Q: The target is a bacterial protein containing the N-terminal domain of the ATP synthase F1 delta/epsilon subunit, and the binder is an antibody Fv.

Target: MKLSIIDTEKTTTHTVNWVELNTPVGNMVIQEKHAPIVVELAPQQELLFELKNGEKQSITIVQGVAHVTREEVKILLPLAL

Starting design: VH: QVQLVQSGAEVKKPGSSVKVSCKASGGVSVISYVSWVRQAPGQGLEWMGWIYPSKGTTNYAQKFQGRVIITADESSNTAYMELNSLKSEDTAVYYCAKFMNLDPTSGYPGPTGGLYIWGQGTMVTVSS VL: DIVLTQTPLSLPVSLGDQASISCRSSQSVVDSDGDTLLHWYLQKPGQSPKLLIYKVSNRFSGVPDRFSGSGSGTDFTLKISRVEAEDLGVYFCSQQDPDYRLTFGAGTKLELK

The predicted pose of the binder on its target:
């Protein structure tokens, strides 16, 4: 599954097994073929994901929105990380 | 809410060990970098080391190499710092803290944004 | 190890003054991506440190715009344009090397005259 992190300066792309979103209404895990959704991310919390090699990583989200499709997750950040 | 909650104050004798816990909650995880910093009374901040728990990788300040053990339990979302062979100069407040993980131009996320969440601190007193 | 030297160690001010705190590193603090991993923290009495400025000049969320950071190479400065009572405490600079090992300056105590 493709994870794209898009800020005002750059786009970074990861190939991931899953993405974990922290939202104001709760935590949710996104895997391939998840139903489409658009959610606001909880501020100052972490976006977590697992790379294909099994390495887990996190990115701190000051402010952002997740666009989920069946094949990819786009994280839209209004400010550069 | 985002927080790191540490275990309570401890009084120890020289030559003993202490293990301080740090539980993360509110949308932060111990799967990536957790750092430990101490502050002796009336003194500055001293970095002790970090752990990257999902990789099992640690990095210790040279001063603490061989005396400090930093571990984490992903299932309980808790990190630990153990300091062995305690001396009176180890009397300090011990903090856990998490880095702000940023996604640099290289596309490899790293702990490059400084320590944005700190635990409340754990006072460790070493006296005979 | 990278040594950070802060000056002054004590900075007496009146409320409303402009304040300036210097941090000098023993060597360059630029990482392999060209980022300068130099950060500033405030520790108020009885509290944990709080992040103010990251990567030289970026204010952390919720930090008032009277705080500004600047510098390059080995010389860095934190400025407070108009000191308020809530700004009193100890200011630390810190840096991260390419292995993300940290060092801290000794601190600058901002206090009332």
């Amino acid at each position: 599954m493709k994870l794209s992190i898009i800020d005002t300066e750059k786009t970074t792309t990861h190939t991931v097994n899953w993405v974990e979103l922290n939202t104001p209404v709760g935590n949710m895990v996104i895997q391939e073929k998840h139903a489409p959704i658009v959610v606001e991310l909880a501020p100052q919390q972490e976006l977590l994901f697992e790379l294909k090699n099994g390495e887990k990583q996190s990115i701190t989200i000051v402010q952002g929105v997740a666009h989920v499709t069946r094949e990819e997750v786009k994280i839209l950040l209004p400010l550069a990380l | 809410q985002v927080q790191l909650v540490q275990s309570g104050a401890e009084v120890k004798k020289p030559g003993s060990s202490v293990k301080v816990s740090c539980k993360a909650s509110g949308g932060v995880s111990v799967i990536s970098y957790v750092s430990w910093v101490r502050q002796a009374p009336g003194q500055g901040l001293e970095w002790m080391g970090w752990i990257y728990p999902s990789k099992g990788t640690t990095n210790y300040a040279q001063k603490f190499q061989g005396r400090v053990i930093i571990t984490a339990d992903e299932s309980s979302n808790t990190a630990y710092m153990e300091l062995n062979s305690l001396k009176s100069e180890d009397t300090a407040v011990y903090y856990c803290a998490k880095f702000m993980n940023l996604d640099p131009t290289s596309g490899y996320p790293g702990p490059t944004g400084g320590l944005y969440i700190w635990g409340q601190g754990t006072m460790v007193t070493v006296s005979s | 190890d990278i040594v950070l030297t802060q000056t002054p160690l004590s900075l007496p001010v009146s409320l409303g003054d402009q304040a300036s705190i210097s941090c000098r590193s023993s060597q360059s603090v630029v990482d392999s991506d060209g980022d300068t991993l130099l950060h500033w923290y405030l520790q108020k009495p009885g509290q944990s440190p709080k992040l103010l400025i990251y990567k030289v000049s970026n204010r952390f969320s919720g930090v008032p715009d009277r705080f500004s950071g600047s510098g390059s190479g080995t010389d860095f400065t934190l400025k407070i344009s108009r000191v308020e009572a809530e700004d009193l405490g100890v200011y630390f600079c810190s840096q991260q090397d390419p292995d993300y090992r940290l060092t801290f300056g000794a601190g600058t105590k901002l206090e009332l005259k």

How does it sit?

A: Heavy CDR-H1 follows the target strand around E46, CDR-H2 meets E55 and K56, and CDR-H3 covers Q57 to T60. Numbering is sequential along each chain, with antibody residues marked heavy or light and target residues unmarked. All structures and binding effects here are computed estimates that await experimental confirmation.

Q: In CDR-H3, heavy L102 rests on L81, and heavy P109 on F49, Q57 and I59. Is binding preserved, improved or reduced following heavy L102F/P109N?

A: Improved, by prediction, so this becomes the parent, the design to beat. Phenylalanine keeps the L81 contact, while asparagine gives up proline's packing and only grazes L81. The larger hydrophobic ring may help, but the contacts don't clearly explain the gain.

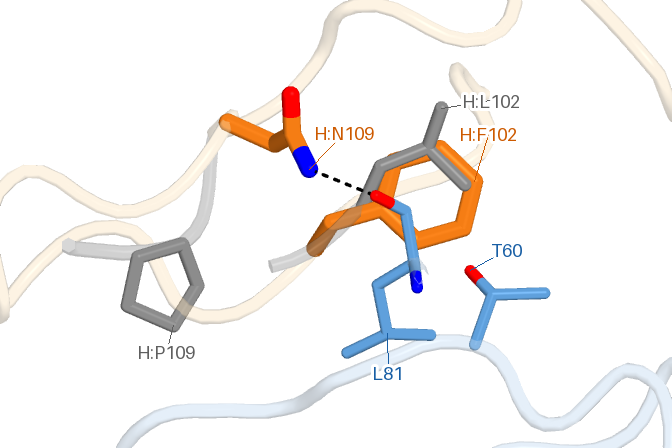
Heavy L102F/P109N near T60 and L81, with old side chains gray, new ones orange and target residues blue. Throughout, dashed lines are the polar contacts of just the one model drawn; the text counts only contacts that most of the models share.

Q: Heavy D103 now hydrogen-bonds to H14 and touches I59. What affinity change is expected for heavy D103L/N109P, which also removes that glancing L81 contact?

A: A large predicted decrease, with no reliable pose. Changing both sites may unsettle this version of the loop, but neither can be blamed alone.

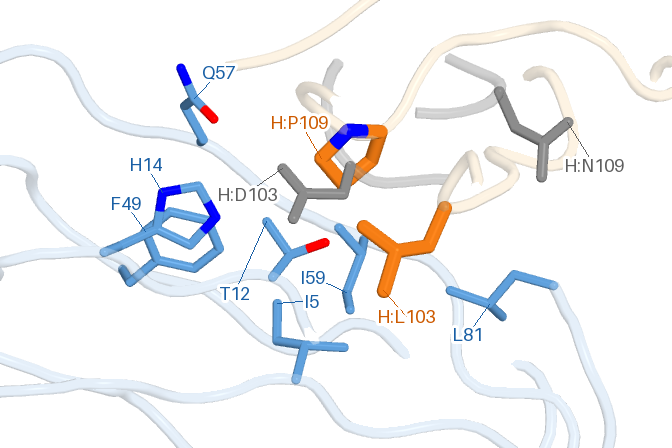
Heavy D103L/N109P overlaid near T12, H14, F49 and I59.

Q: Heavy Y108 skims K10, while heavy Y116 lies against Q44 and T60 and bonds to the Q44 backbone. Suppose heavy Y108I/Y116Q were introduced. What would happen?

A: Binding would probably weaken sharply, and no convincing complex emerges. Glutamine may be unable to match tyrosine's combination of flat packing surface and hydrogen-bonding reach.

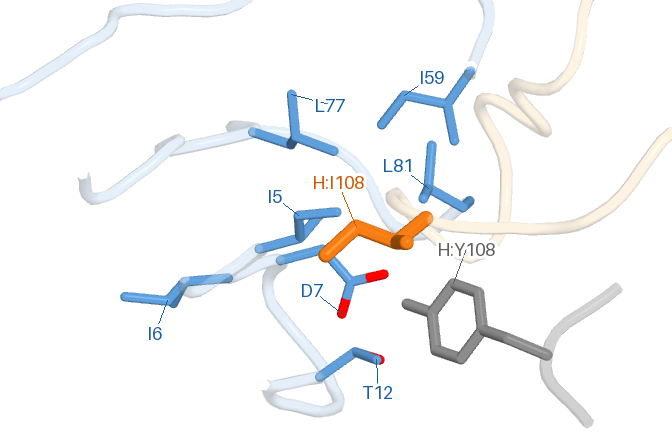
Heavy Y108I overlaid near I5, T12 and I59.

Q: Light F60, in CDR-L2, leans on Q44. Could heavy Y108D/light F60Y, which also replaces the tyrosine beside K10, weaken the interaction?

A: Yes, it likely does. The added hydroxyl bonds to Q44, but aspartate finds no lasting partner, and heavy T105 loses H14 and Q57. The ring of heavy Y108 may help support the loop.

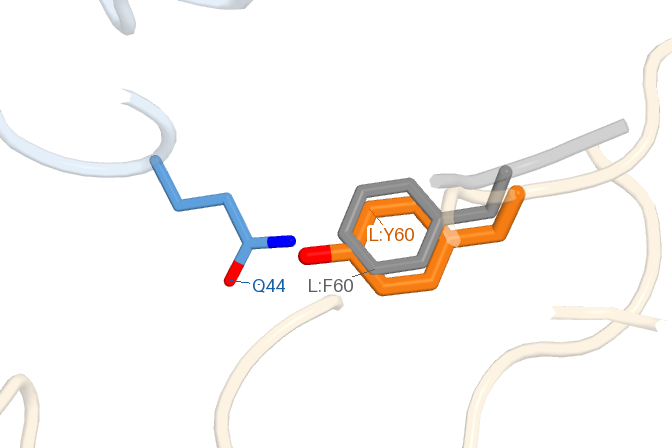
Light F60Y beside Q44.

Q: Heavy I31 covers L48 and K56 through S58, heavy P104 brushes Q57 and S58, and heavy N109 grazes L81. How does binding fare with heavy I31S/P104V/N109P?

A: It is predicted to improve, giving a new parent. Serine keeps only K56 and valine just reaches T12, but the restored proline sits against F49 and Q57 through I59. Heavy G107 also gains a backbone bond to H14. Proline's rigid, nonpolar ring plausibly suits this patch, though the three mutations share the credit.

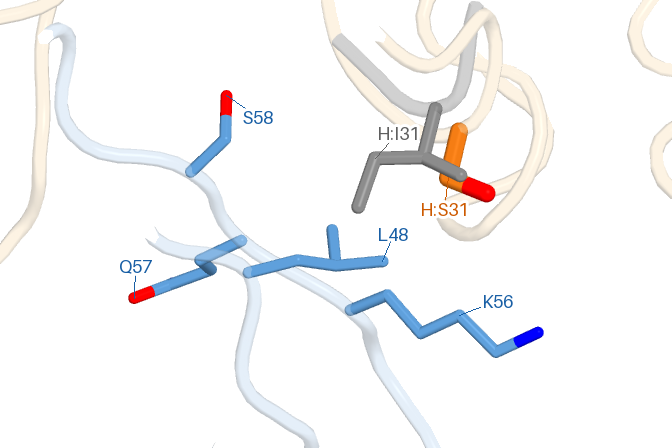
Heavy I31S near L48, K56, Q57 and S58.

Q: Heavy G27 bonds backbone to backbone with E46, heavy S32 lightly touches S58, and heavy P109 covers the F49 patch. What is expected of heavy G27T/S32T/P109H?

A: A steep drop in predicted affinity. The threonines bond to Q45 and S58, respectively, but the E46 backbone bond disappears and histidine barely reaches Q57. The new polar contacts seem a poor trade for backbone pairing and packing.

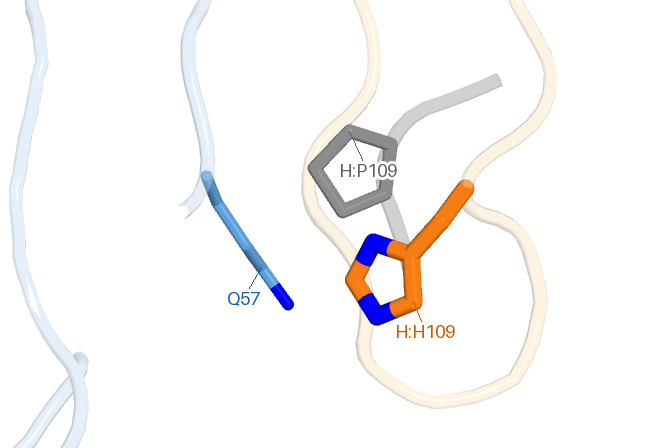
Heavy P109H beside Q57.

Q: Heavy V28 touches E46, heavy S29 bonds to E46 through its backbone and meets L48, and heavy M100 lies on T60. What if heavy V28E/S29T/M100Y were introduced?

A: Binding would probably be much weaker; the model settles on no dependable pose. Glutamate could repel E46, and tyrosine could crowd T60.

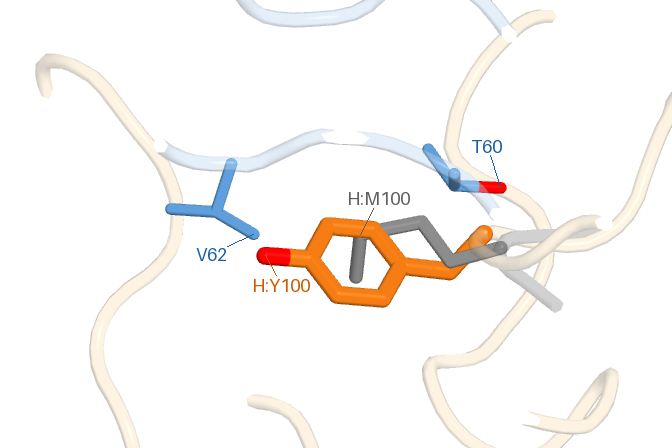
Heavy M100Y overlaid near T60 and V62.

Q: Heavy N101 bonds to S58 and, through its backbone, to T60. Heavy Y116 and light F60 flank Q44. Could heavy N101S/Y116R/light F60L weaken binding?

A: Yes, likely by a lot, and the placement becomes uncertain. Serine may be too short for S58, while Q44 loses both aromatic neighbors.

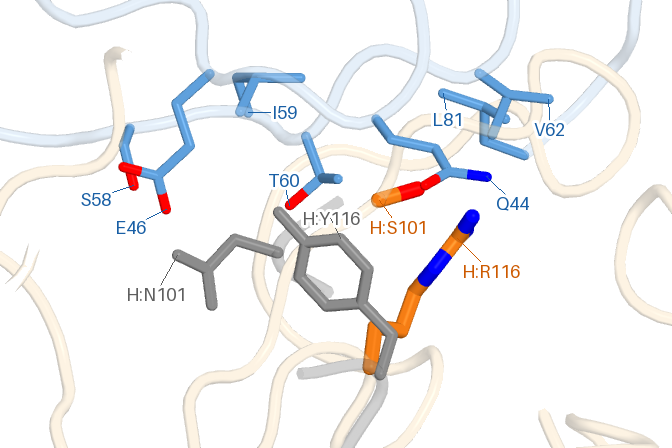
Heavy N101S/Y116R overlaid near Q44, S58 and T60.

Q: The backbones of heavy G27 and heavy G107 bond to E46 and H14, respectively. Does heavy G27P/G107L preserve, improve or reduce binding?

A: It greatly reduces predicted binding, leaving no trustworthy pose. Glycine permits backbone angles that other residues resist, and these loops may need them. Proline also lacks a backbone NH to donate.

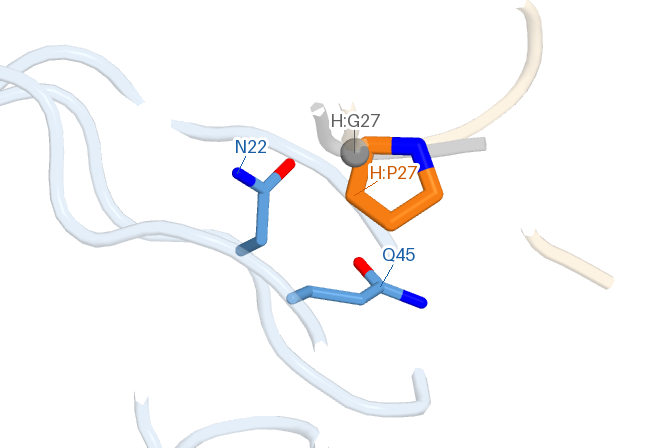
Heavy G27P overlaid near N22 and Q45.

Q: Heavy G26 only brushes Q45, as light D35 does L81. What change is expected for heavy G26L/light D35T?

A: A decrease in computed affinity. Leucine's backbone bonds to Q45 and threonine makes no stable contact. Meanwhile heavy V28 leaves E46, heavy P109 leaves F49, and heavy Y116 loses its Q44 bond. A side chain at heavy position 26 may shift the fit.

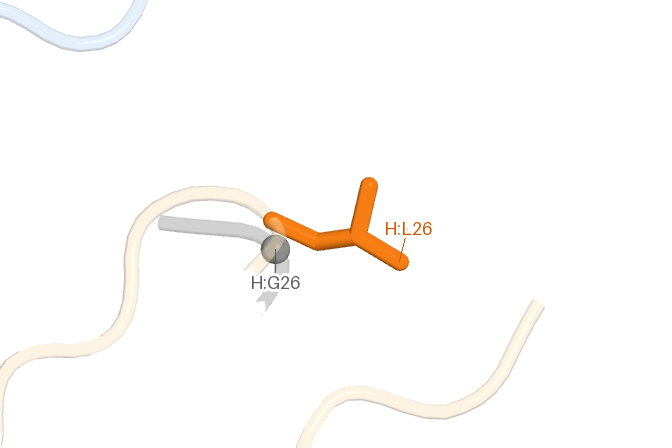
Heavy G26L, with no target residue close enough to draw.

Q: Heavy Y52 bonds to the K56 backbone. Heavy D103 bonds to T12 and H14 and touches T12 and I59. Suppose heavy Y52H/D103L were introduced?

A: Binding would likely improve, and this becomes the parent. Histidine only skims K56 and Q57, but leucine nestles against I5, T12 and I59, and heavy Y108 gains H14. That largely hydrophobic patch plausibly welcomes leucine. The same leucine was in a losing pair earlier, so the surrounding sequence seems to matter.

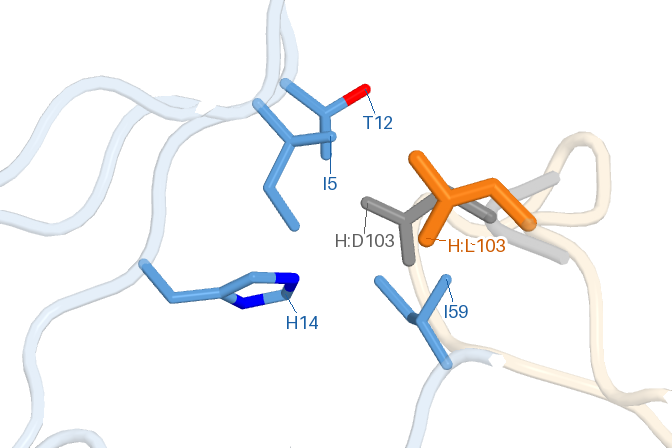
Heavy D103L among I5, T12, H14 and I59.

Q: The heavy G27 backbone now bonds to both N22 and E46, and heavy M100 still lies on T60. Could heavy G27Y/M100L weaken the interaction?

A: Yes, the predicted loss is large. Leucine keeps T60 and tyrosine keeps the N22 bond, but the E46 pairing goes, as does heavy Y116's hold on Q44. Replacing this glycine again appears to pull CDR-H1 off the strand.

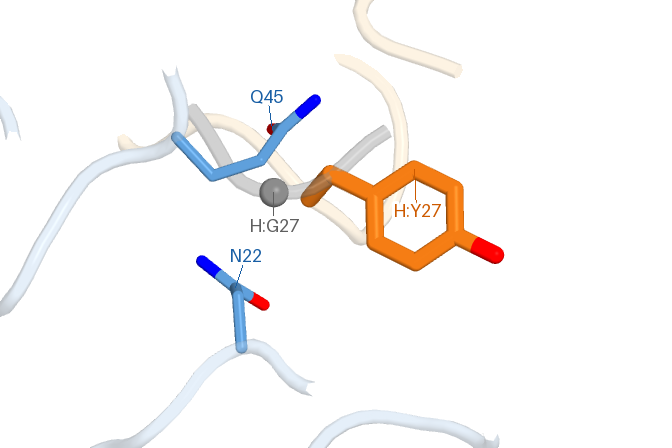
Heavy G27Y near N22 and Q45.

Q: Heavy G26 grazes Q45, and heavy K55 rests against E55. Is binding preserved, improved or reduced with heavy G26Y/K55N?

A: Reduced, in the prediction. Tyrosine's backbone bonds to Q45, and asparagine bonds to E55 but gives up a complementary charge. As with heavy G26L, heavy V28 leaves E46 and heavy Y116 loses its Q44 bond, suggesting a shared cost of replacing the glycine.

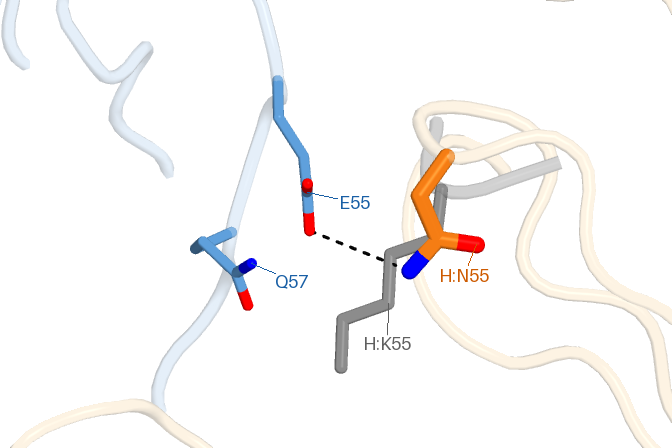
Heavy K55N near E55 and Q57.

Q: Light Y54, in the framework, just reaches V62, and light N58, in CDR-L2, has no consistent contact. What is the expected affinity change for light Y54T/N58H?

A: A predicted increase, so both are carried forward. Threonine stays clear of the target, histidine settles on L81, and light K55 bonds to the L81 backbone. The smaller threonine may make room while the histidine ring supplies packing.

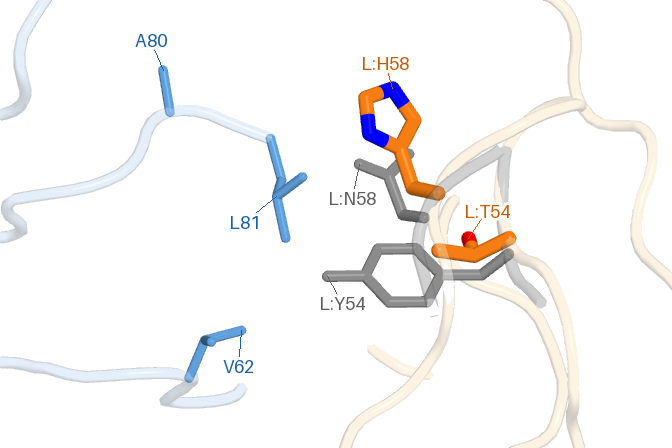
Light Y54T/N58H near V62, A80 and L81.

Q: Heavy S32 bonds to S58, and heavy G27 holds N22 and E46. What would happen with heavy G27D/S32L?

A: Binding would probably fall steeply. Leucine spreads over L48 and K56 through S58, but aspartate merely touches N22. Heavy positions 27 and 29 both lose their backbone bonds to E46, which extra packing apparently cannot replace.

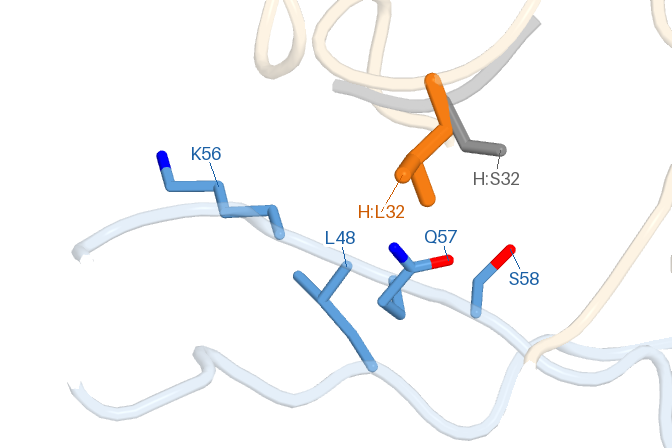
Heavy S32L near L48, K56, Q57 and S58.

Q: Heavy L103 sits against I5, T12 and I59, with heavy G27 still on N22 and E46. Could heavy G27Q/L103K weaken binding?

A: Yes, probably severely, with no credible pose. Beyond removing the glycine, it likely puts a charge against a hydrophobic surface.

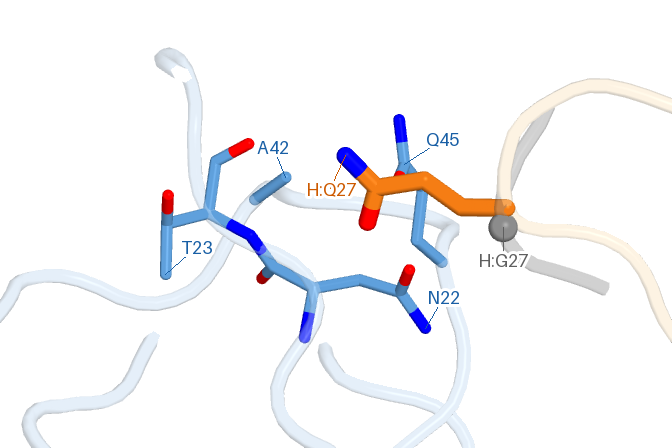
Heavy G27Q overlaid near N22 and Q45.

Q: Heavy F99 brushes T60, heavy N101 bonds to S58 and T60, and heavy P109 covers F49 and Q57 through I59. How does heavy F99I/N101L/P109N affect binding?

A: Predicted binding is much reduced. Isoleucine still brushes T60. Leucine retains the T60 backbone bonds but loses the S58 bond, and asparagine only skims Q57 and S58. Heavy P109N was part of an earlier gain, so its effect may depend on the loop around it.

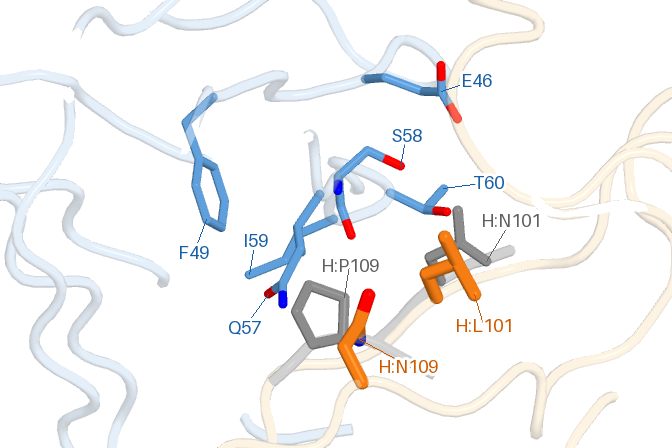
Heavy N101L/P109N near F49, S58, I59 and T60.

Q: Heavy S29 holds E46 through its backbone and touches L48, while heavy Y108 lies on H14 and L51. What is expected for heavy S29D/Y108L?

A: A large predicted decrease, without a reliable pose. Aspartate may be repelled by E46, and leucine may fail to fill the ring's place.

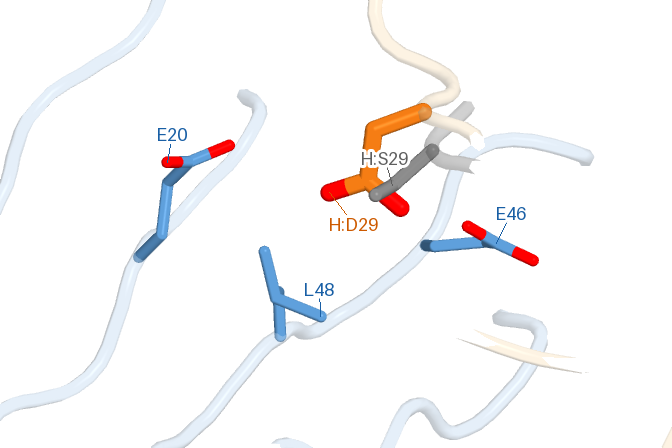
Heavy S29D overlaid near E20, E46 and L48.

Q: Which design is best overall?

A: The one carrying heavy I31S/Y52H/L102F/D103L/P104V and light Y54T/N58H, with heavy P109 restored. Its predicted binding is far better than the starting design's, and its interface is modelled with confidence.

Final design: VH: QVQLVQSGAEVKKPGSSVKVSCKASGGVSVSSYVSWVRQAPGQGLEWMGWIHPSKGTTNYAQKFQGRVIITADESSNTAYMELNSLKSEDTAVYYCAKFMNFLVTSGYPGPTGGLYIWGQGTMVTVSS VL: DIVLTQTPLSLPVSLGDQASISCRSSQSVVDSDGDTLLHWYLQKPGQSPKLLITKVSHRFSGVPDRFSGSGSGTDFTLKISRVEAEDLGVYFCSQQDPDYRLTFGAGTKLELK

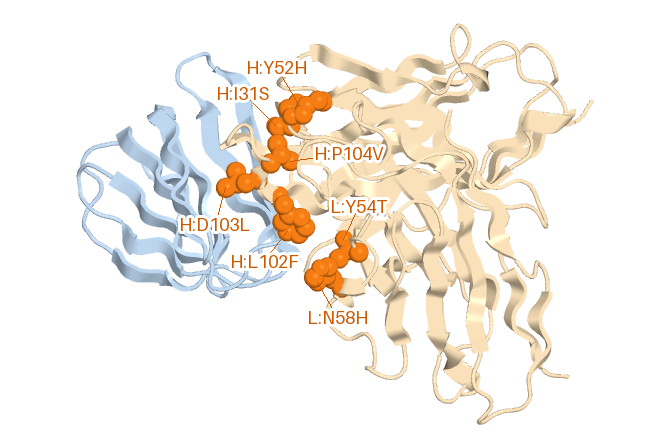
The final complex, with the target pale blue, the binder pale orange and changed side chains as orange spheres.

Q: What does this target want from a binder?

A: The predictions favor backbone bonds to its strands, from heavy G27 and S29 to E46, heavy N101 to T60, and heavy G107 to H14. Polar side chains add to these, with heavy S32 and N101 bonding to S58, and heavy K98 and E74 forming salt bridges with E46 and K56, respectively.

They also favor nonpolar or ring-shaped side chains nearby: heavy L103 against I5 and I59, heavy P109 on F49, heavy F102 and light H58 at L81, heavy Y108 on H14 and L51, and heavy Y116 at Q44.

Since mutations always come in groups, the warnings are inferences. The predictions argue against replacing heavy G26 or especially heavy G27, removing heavy Y108 or Y116, adding acids near E46, or putting lysine into the I5 and I59 patch.